The target was a pyrin domain-containing protein from Metatheria.

Target sequence: KSKTPVAMDQHLTSSLDELVEHELRKFKRKLYHIALKKCYKPIPWGKLEPAHCDDLAQMLVKYYGEKYALEVTLKVLKAIHQQDVADMLLKKIQQGESGLGLSLSP

Starting nanobody (VHH), numbered sequentially along the chain: QVQLVETGGGLVQAGGSLRLSCATSGFTLSDYISGWYRQAPGKERELVASILTDELQAYADSVKGRFTISRDNAKNTISLEMNSLKPDDTAVYYCNIVSLFSGGVVNWGQGTQVTVSS

Computed backbone of the complex, before any changes:
Amino acid sequence: KSKTPVAMDQHLTSSLDELVEHELRKFKRKLYHIALKKCYKPIPWGKLEPAHCDDLAQMLVKYYGEKYALEVTLKVLKAIHQQDVADMLLKKIQQGESGLGLSLSP
Amino acid sequence: QVQLVETGGGLVQAGGSLRLSCATSGFTLSDYISGWYRQAPGKERELVASILTDELQAYADSVKGRFTISRDNAKNTISLEMNSLKPDDTAVYYCNIVSLFSGGVVNWGQGTQVTVSS
Repeated sequence: KSKTPVAMDQHLTSSLDELVEHELRKFKRKLYHIALKKCYKPIPWGKLEPAHCDDLAQMLVKYYGEKYALEVTLKVLKAIHQQDVADMLLKKIQQGESGLGLSLSP
Repeated sequence: QVQLVETGGGLVQAGGSLRLSCATSGFTLSDYISGWYRQAPGKERELVASILTDELQAYADSVKGRFTISRDNAKNTISLEMNSLKPDDTAVYYCNIVSLFSGGVVNWGQGTQVTVSS
């Protein structure tokens, strides 16, 4: 992993850290029950339930890969009515850096 | 070679509509986050809209309800439908893509000018 690009699990961690305890619990329950593409299996509840945000982000990437982890995270955030967190996550990744309002040169 | 080419810009009266298109080649479009940015003279480039899937999109507050981003992965096209245009929307519009595998590497098109007259 390079020091320059922000890794997917770090983007996911930052977004999950925006959730308070009861919201994170809703996220885990919704994640466990969300419909997945056929080639993927749900993360076992025994791993999800006790996970802290950084562990949860790492599991999402491990089980689903970067692209699908992002898709699933955004779907779950929207489904639990955390639209602002989902929008910020997508915008941050589009802009290539943290939520600092980056200036990108062509 | 990765290429993005914007078309559809032009001069339009306030209240009017334009549809921008971004033709892409050299990569699998569905593997990327796609977006539109704009830059007015003397201002920083700003994100206008972002799309990961047909159901996962985000917009700048200044364009919500007026602009719609879409993507056709089979035709390698990213589109921006712009309605209810205002003079403040005047800018060069750029499409871009962000790699999900290389930590957010950004590729840009050449830009297309949109000018909204009052």

All structures and binding effects described here came from computed models of the complex, not from measurements.

## Step 1: G35K + G103R

The swaps G35K + G103R were strongly disfavored by the calculation. The binder's Gly35 in CDR1 had only grazed target Gln94, and Gly103 in CDR3 had only grazed target Pro5. With long, positive side chains at both sites, no reliable binding arrangement emerged. Crowding or charge could have been responsible, and either swap could have been at fault. The starting sequence remained the working design.

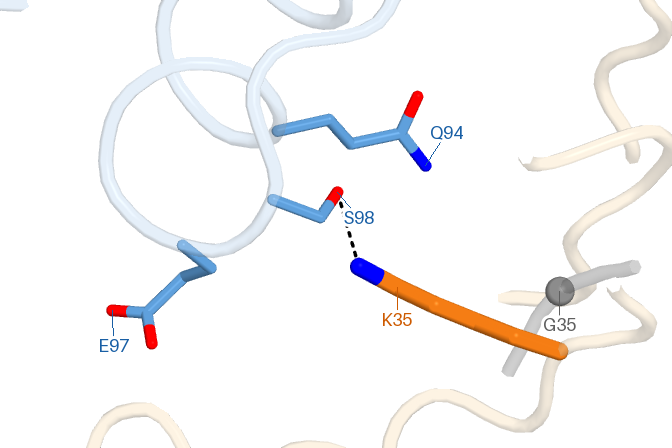
G35K near target Gln94, Glu97 and Ser98, with the old side chain in gray, the new one in orange and target residues in blue. The close-ups each come from a single predicted structure, whose polar contacts are dashed; some don't hold up in repeat predictions, and the text doesn't count them.

## Step 2: L56V + N96Y

With L56V + N96Y, predicted affinity was essentially unchanged. Leu56 in CDR2 had rested against target Glu71, Leu74 and Lys75, whereas the shorter valine just brushed Lys78. In CDR3, Tyr96 replaced the asparagine's hydrogen bond to target Gln94 with packing against it. The binder also moved, trading contacts such as its Asp31 salt bridge to target Lys67 for others, which may have evened things out. Neither swap was kept.

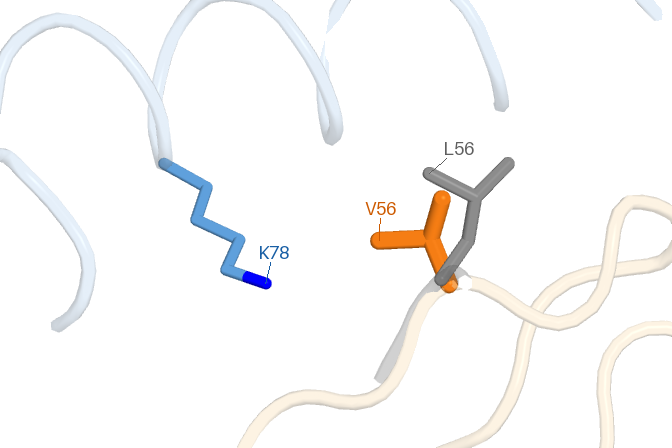
L56V near target Lys78, with the old binder superimposed on the new pose.

## Step 3: I33L

I33L was predicted to stabilize the complex by a large margin. This CDR1 residue lay against target Leu90, Ile93 and Gln94 both before and after, so the contacts alone did not explain the gain. Leucine is as large and hydrophobic as isoleucine but branches farther from the backbone, and that shape may have fitted this largely nonpolar patch better. Leu33 entered the working design.

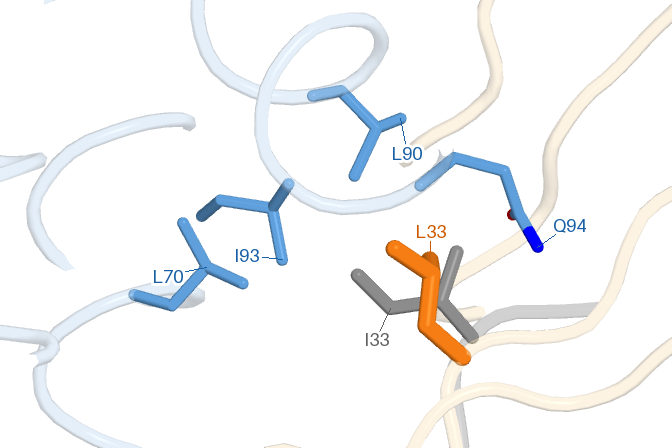
I33L among target Leu70, Leu90, Ile93 and Gln94.

## Step 4: S34A

S34A left the modelled interaction about where it was. Serine and alanine at this CDR1 position both made only marginal contact with target Gln94, suggesting that the hydroxyl did little for the interface. The working design kept Ser34.

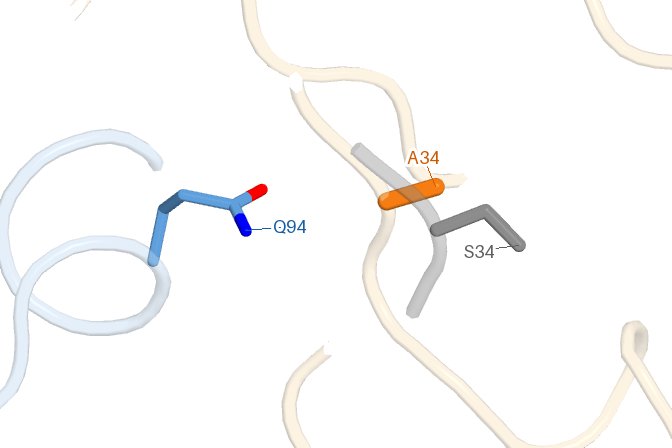
S34A beside target Gln94.

## Step 5: L56F + G103L

After L56F + G103L, the modelled interaction got stronger. Phe56 gave up the leucine's contact with target Glu71 but stayed against Leu74 and Lys75, where a ring can cover both a hydrophobic residue and the carbon stem of a lysine. Leu103 reached target Ala7 and Met8, a nonpolar surface the glycine had left unused.

Elsewhere, the backbone of Leu33 gained a hydrogen bond to target Gln94, and framework Tyr94 met target Pro106. Losses included a salt bridge from binder Lys64 to target Asp87. Added hydrophobic burial was a plausible explanation for the net gain, though the credit could not be divided between the swaps. Both were carried forward.

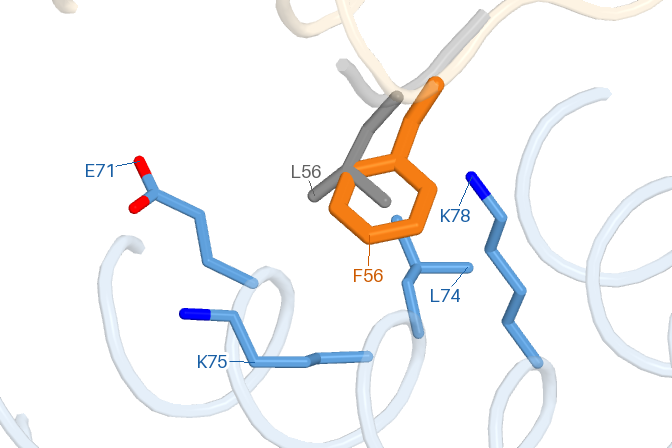
L56F beside target Glu71, Leu74, Lys75 and Lys78.

## Step 6: L33D + L100F

L33D + L100F sent predicted affinity sharply down. Leu33 had covered target Leu90, Ile93 and Gln94, and Leu100 in CDR3 had leaned on target Lys67, but the variant could not be placed on the target with any certainty. Burying an aspartate against hydrophobic residues is usually costly, which made L33D a natural suspect, although the bulkier Phe100 may have contributed. Both swaps were dropped.

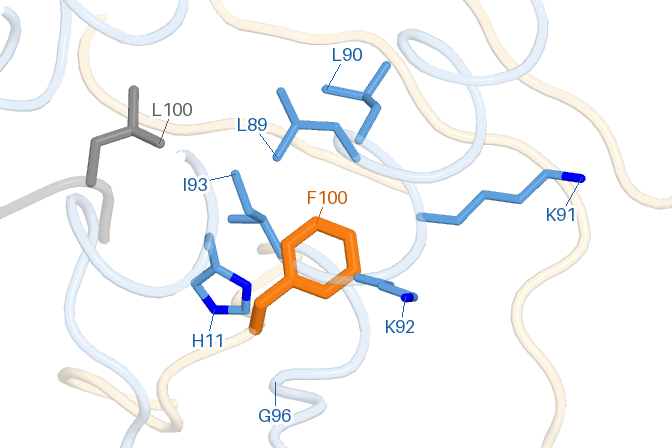
L100F overlaid on the earlier design's pose, with target residues including His11, Leu90 and Ile93.

## Step 7: L33Y + V98R

The pair L33Y + V98R was predicted to destabilize the complex severely. Leu33 and CDR3's Val98 had both been in contact with target Gln94, and with tyrosine and arginine in their places the model found no convincing way to dock the binder. Two larger, more polar side chains may have overfilled that space, but their effects could not be separated. The working design stood.

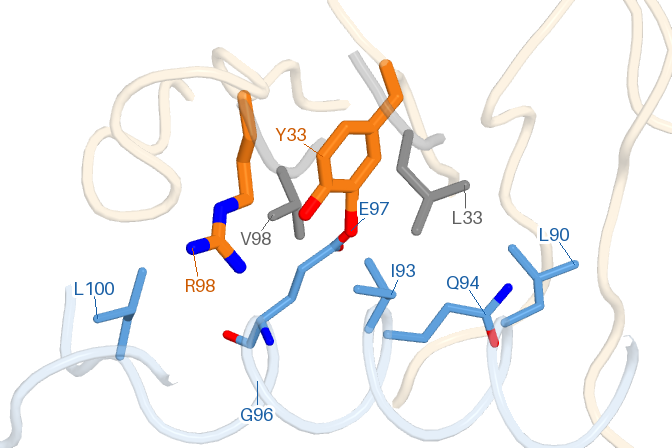
L33Y + V98R near target Leu90, Ile93, Gln94, Gly96, Glu97 and Leu100.

## Step 8: T53N

The calculation was indifferent to T53N. Thr53 in CDR2 had by now only a faint contact with target Glu71, and asparagine made no consistent contact at all. Binder Tyr94 lost target Pro106, and Asn96 lost its hydrogen bond to target Gln94, at no clear cost. Position 53 looked peripheral, and threonine stayed.

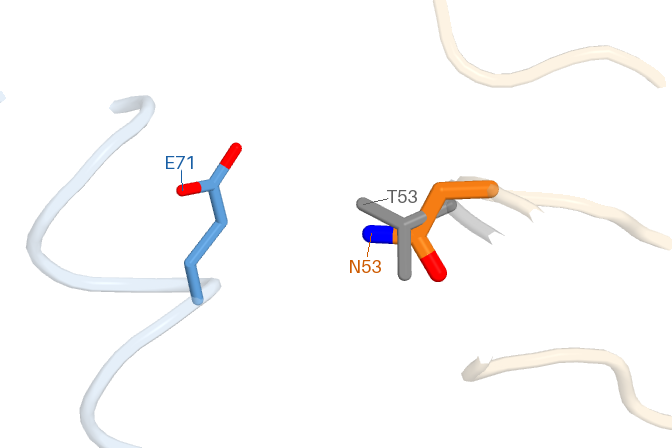
T53N near target Glu71.

## Step 9: G35Q

G35Q made the modelled interaction much weaker. The glutamine did press against target Gln94, which the glycine had hardly reached. However, the binder was displaced: Leu33 lost both its packing and its backbone hydrogen bond with Gln94, and framework Leu47 lost Gln94 too. The likely reading, which also fitted the lysine in step 1, was that Gly35 left room for this target side chain to nestle into the binder. Glycine was retained.

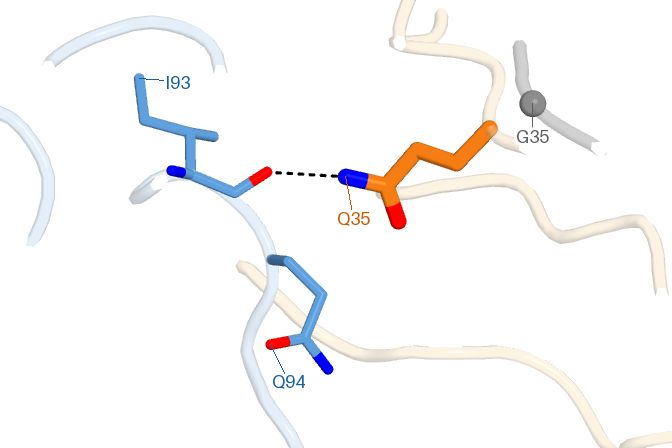
G35Q beside target Ile93 and Gln94.

## Step 10: S30R + F56I

Predicted affinity fell with S30R + F56I. Arg30 in CDR1 kept the backbone hydrogen bond to target Lys67, but put a positive charge near that lysine. Ile56 held on to target Leu74 while losing Lys75. Binder Thr53 regained target Glu71, but the Leu33 backbone bond and the Tyr94 contact disappeared. Charge repulsion, reduced coverage of the helix or both could have explained the drop, and neither swap was adopted.

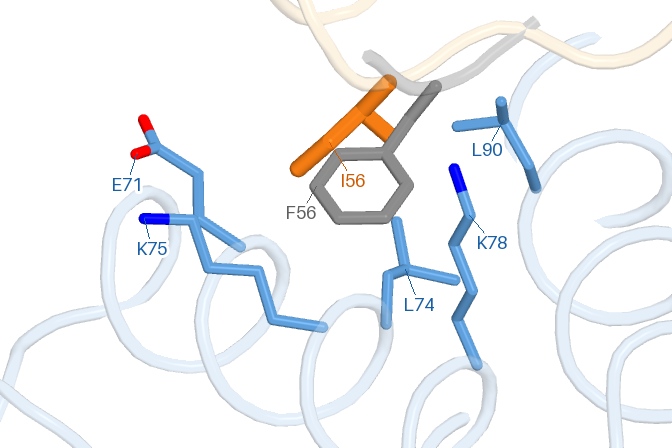
F56I near target Glu71, Leu74, Lys75, Lys78 and Leu90.

## Step 11: A58S + G104K

The calculation disfavored A58S + G104K. Ala58 in CDR2 had sat against target Asp87, Leu90 and Lys91; serine kept Leu90 and Lys91 and formed a hydrogen bond to the Asp87 backbone. Lys104 in CDR3 lay against target Pro5, which glycine had only skimmed. Again the Leu33 backbone bond and the Tyr94 contact were lost. The new contacts may not have repaid the cost of a partly buried hydroxyl or a less flexible loop. The working design was left as it was.

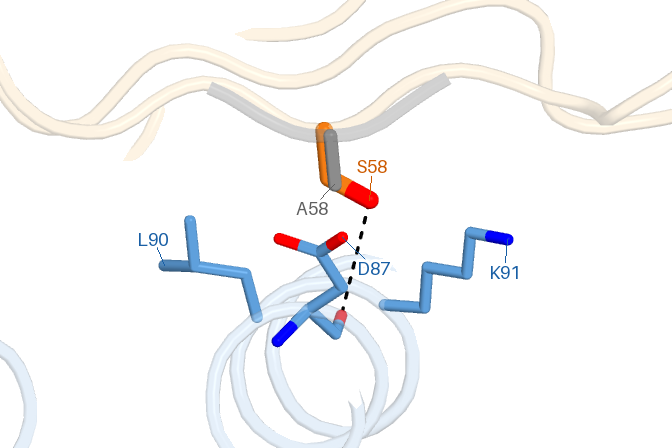
A58S against target Asp87, Leu90 and Lys91.

## Step 12: S34A + S102N

S34A + S102N raised predicted affinity. Ala34, like the serine, scarcely reached target Gln94. In CDR3, Ser102 had made no lasting contact, and Asn102 lightly touched target Pro5. The neighboring Leu103 now also reached target Ile93, although the Leu33 backbone bond and the Tyr94 contact were lost.

Since S34A alone had been neutral in step 4, the likelier contributor was Asn102, perhaps by settling the loop so that Leu103 covered more hydrophobic surface. Both swaps joined the working design.

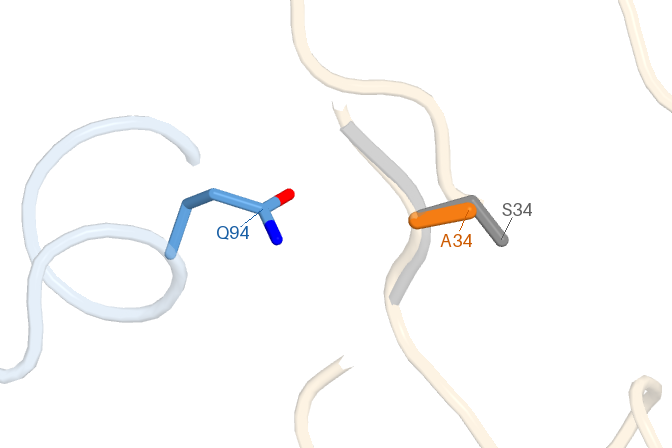
S34A next to target Gln94.

## Step 13: D54E + G104R

With D54E + G104R, the modelled interaction got weaker. Neither aspartate nor glutamate at CDR2 position 54 engaged the target consistently. Arg104 settled against target Pro5, but binder Phe101 lost its contact with target Lys67, and Leu103 lost Ile93. Because those losses were in CDR3, suspicion fell mainly on the arginine. Both swaps were set aside.

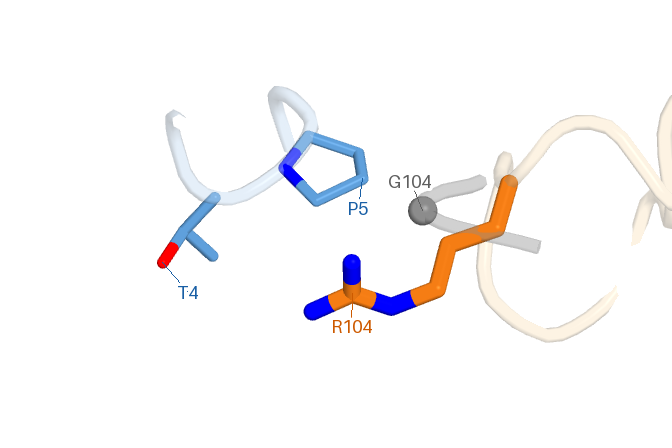
G104R near target Thr4 and Pro5.

## Step 14: S30E

S30E made no appreciable difference to predicted affinity. Glu30 preserved the backbone hydrogen bond to target Lys67 and added a salt bridge to it. Exposed salt bridges often give little net benefit because both charges are already well solvated, and binder Asp31 was already paired with this lysine. Ser30 stayed.

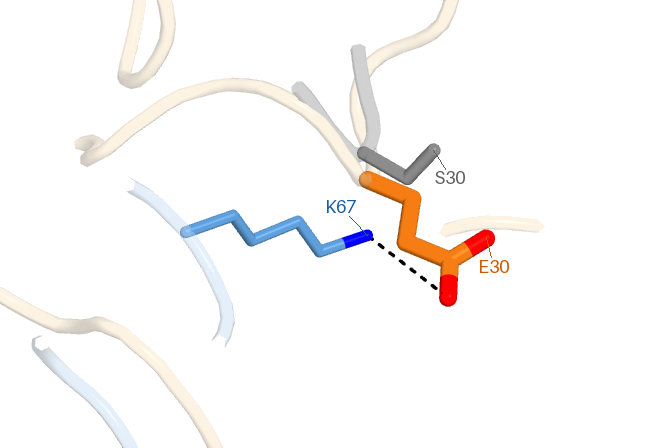
S30E beside target Lys67.

## Step 15: G104R

G104R on its own was predicted to destabilize the complex. The arginine lay against target Pro5 and hydrogen-bonded to the backbone of target Lys3, and Leu103 also picked up Pro5. Yet, as in step 13, Phe101 lost Lys67 and Leu103 lost Ile93.

The arginine was therefore enough to do harm without D54E. Together with the lysine in step 11, this suggested that a long, positive side chain here disturbed CDR3, or sat poorly near the target's lysine-rich N-terminus. Gly104 was kept.

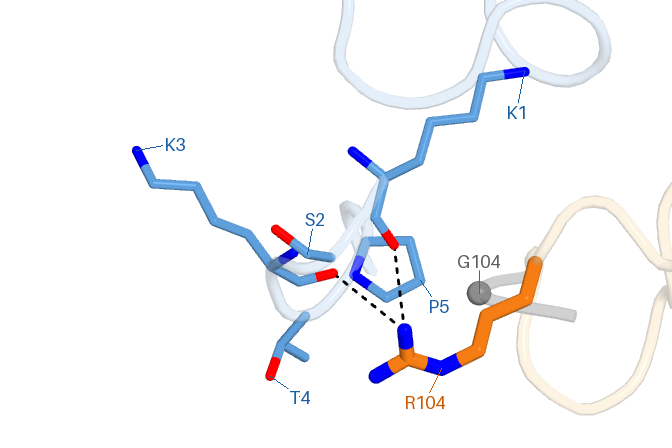
G104R alongside target Lys1, Ser2, Lys3, Thr4 and Pro5.

## Step 16: L52N

L52N was heavily disfavored by the calculation. Leu52 in CDR2 had been seated against target Leu70 and Glu71, and with asparagine no dependable bound model was obtained. The two side chains are similar in size, so the likely problem was polarity: an amide is poorly suited to covering a leucine. Leu52 remained in the working design.

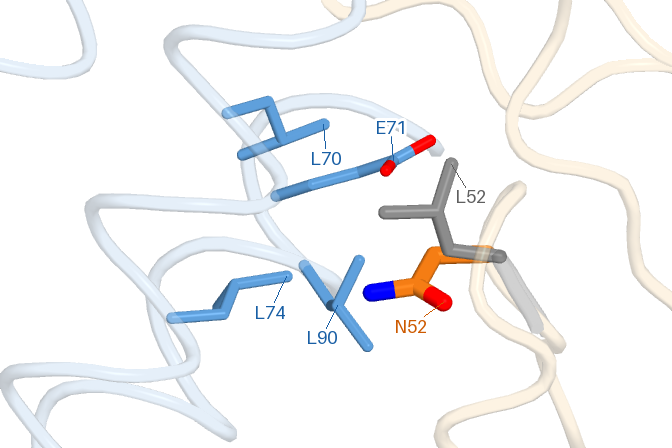
L52N overlaid on the earlier design's pose, near target Leu70, Glu71, Leu74 and Leu90.

## Step 17: L100W

L100W lowered predicted affinity. Where leucine had contacted only target Lys67, tryptophan also reached Met8 and Leu70. Its CDR3 neighbors lost ground, however: Phe101 came off Lys67, Leu103 came off Ala7, and Asn96 lost its hydrogen bond to target Gln94, while framework Tyr37 gained one. The large ring probably made room at the expense of the rest of the loop, so it was not kept.

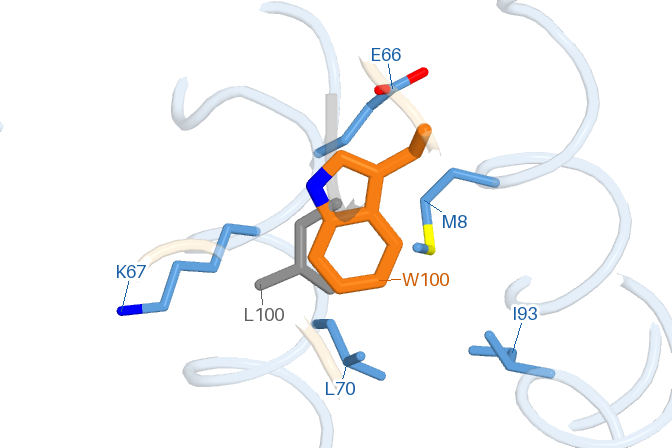
L100W among target Met8, Glu66, Lys67, Leu70 and Ile93, with the old binder superimposed on the new pose.

## Step 18: A34S

The reversion A34S left predicted affinity roughly level. Either residue only grazed target Gln94, and the return of the Leu33 backbone bond to Gln94 brought no clear benefit. This supported the inference that S102N had supplied the gain in step 12. The working design kept Ala34.

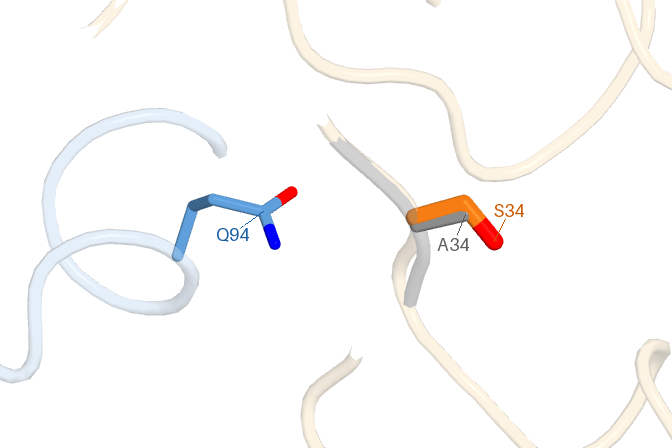
A34S adjacent to target Gln94.

## What the predictions favor for this target

The best design overall was the one from step 12, carrying I33L + S34A + L56F + S102N + G103L. Its interface was modelled with confidence, and its predicted affinity was far above that of the starting nanobody.

Final sequence: QVQLVETGGGLVQAGGSLRLSCATSGFTLSDYLAGWYRQAPGKERELVASILTDEFQAYADSVKGRFTISRDNAKNTISLEMNSLKPDDTAVYYCNIVSLFNLGVVNWGQGTQVTVSS

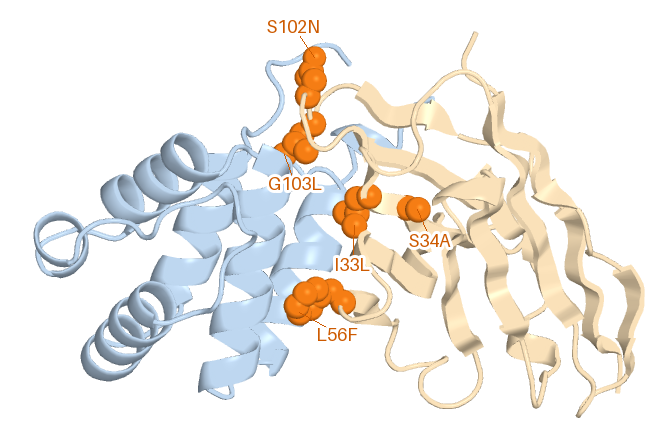
The whole final complex, with the target in pale blue, the binder in pale orange and the side chains that differ from the start as orange spheres.

The predictions favored a close fit around target Gln94. Binder Tyr37, Ser50 and Asn96 supplied hydrogen bonds to it, Leu33, Leu47 and Val98 enclosed it, and Gly35 appeared to leave it space. Nearby, the small Ala58 sat against target Asp87, Leu90 and Lys91, with the Tyr59 backbone bonded to Lys91.

They also favored hydrophobic side chains of the right shape. The clearest cases were Leu33 against target Leu90 and Ile93, and Leu52 against target Leu70. Phe56 over target Leu74, Lys75 and Lys78, and Leu103 against target Ala7, Met8 and Ile93, were favored as a pair, with Asn102 probably helping to position CDR3. Target Lys67 was held by the binder's Ser30 backbone, Asp31, Leu100 and Phe101, and an extra acidic partner added nothing clear.

The swaps to avoid, by these calculations, were a long side chain at 35, a polar replacement for Leu52, tryptophan at 100 and a long, positive residue at 104. Aspartate and tyrosine at 33 were also suspect, though each was tried only alongside another swap. Positions 34 and 53 tolerated the modest changes tried. In several variants, a side chain gained contacts while its neighbors lost theirs and the modelled interaction weakened, so the predictions favored additions that preserved the surrounding fit.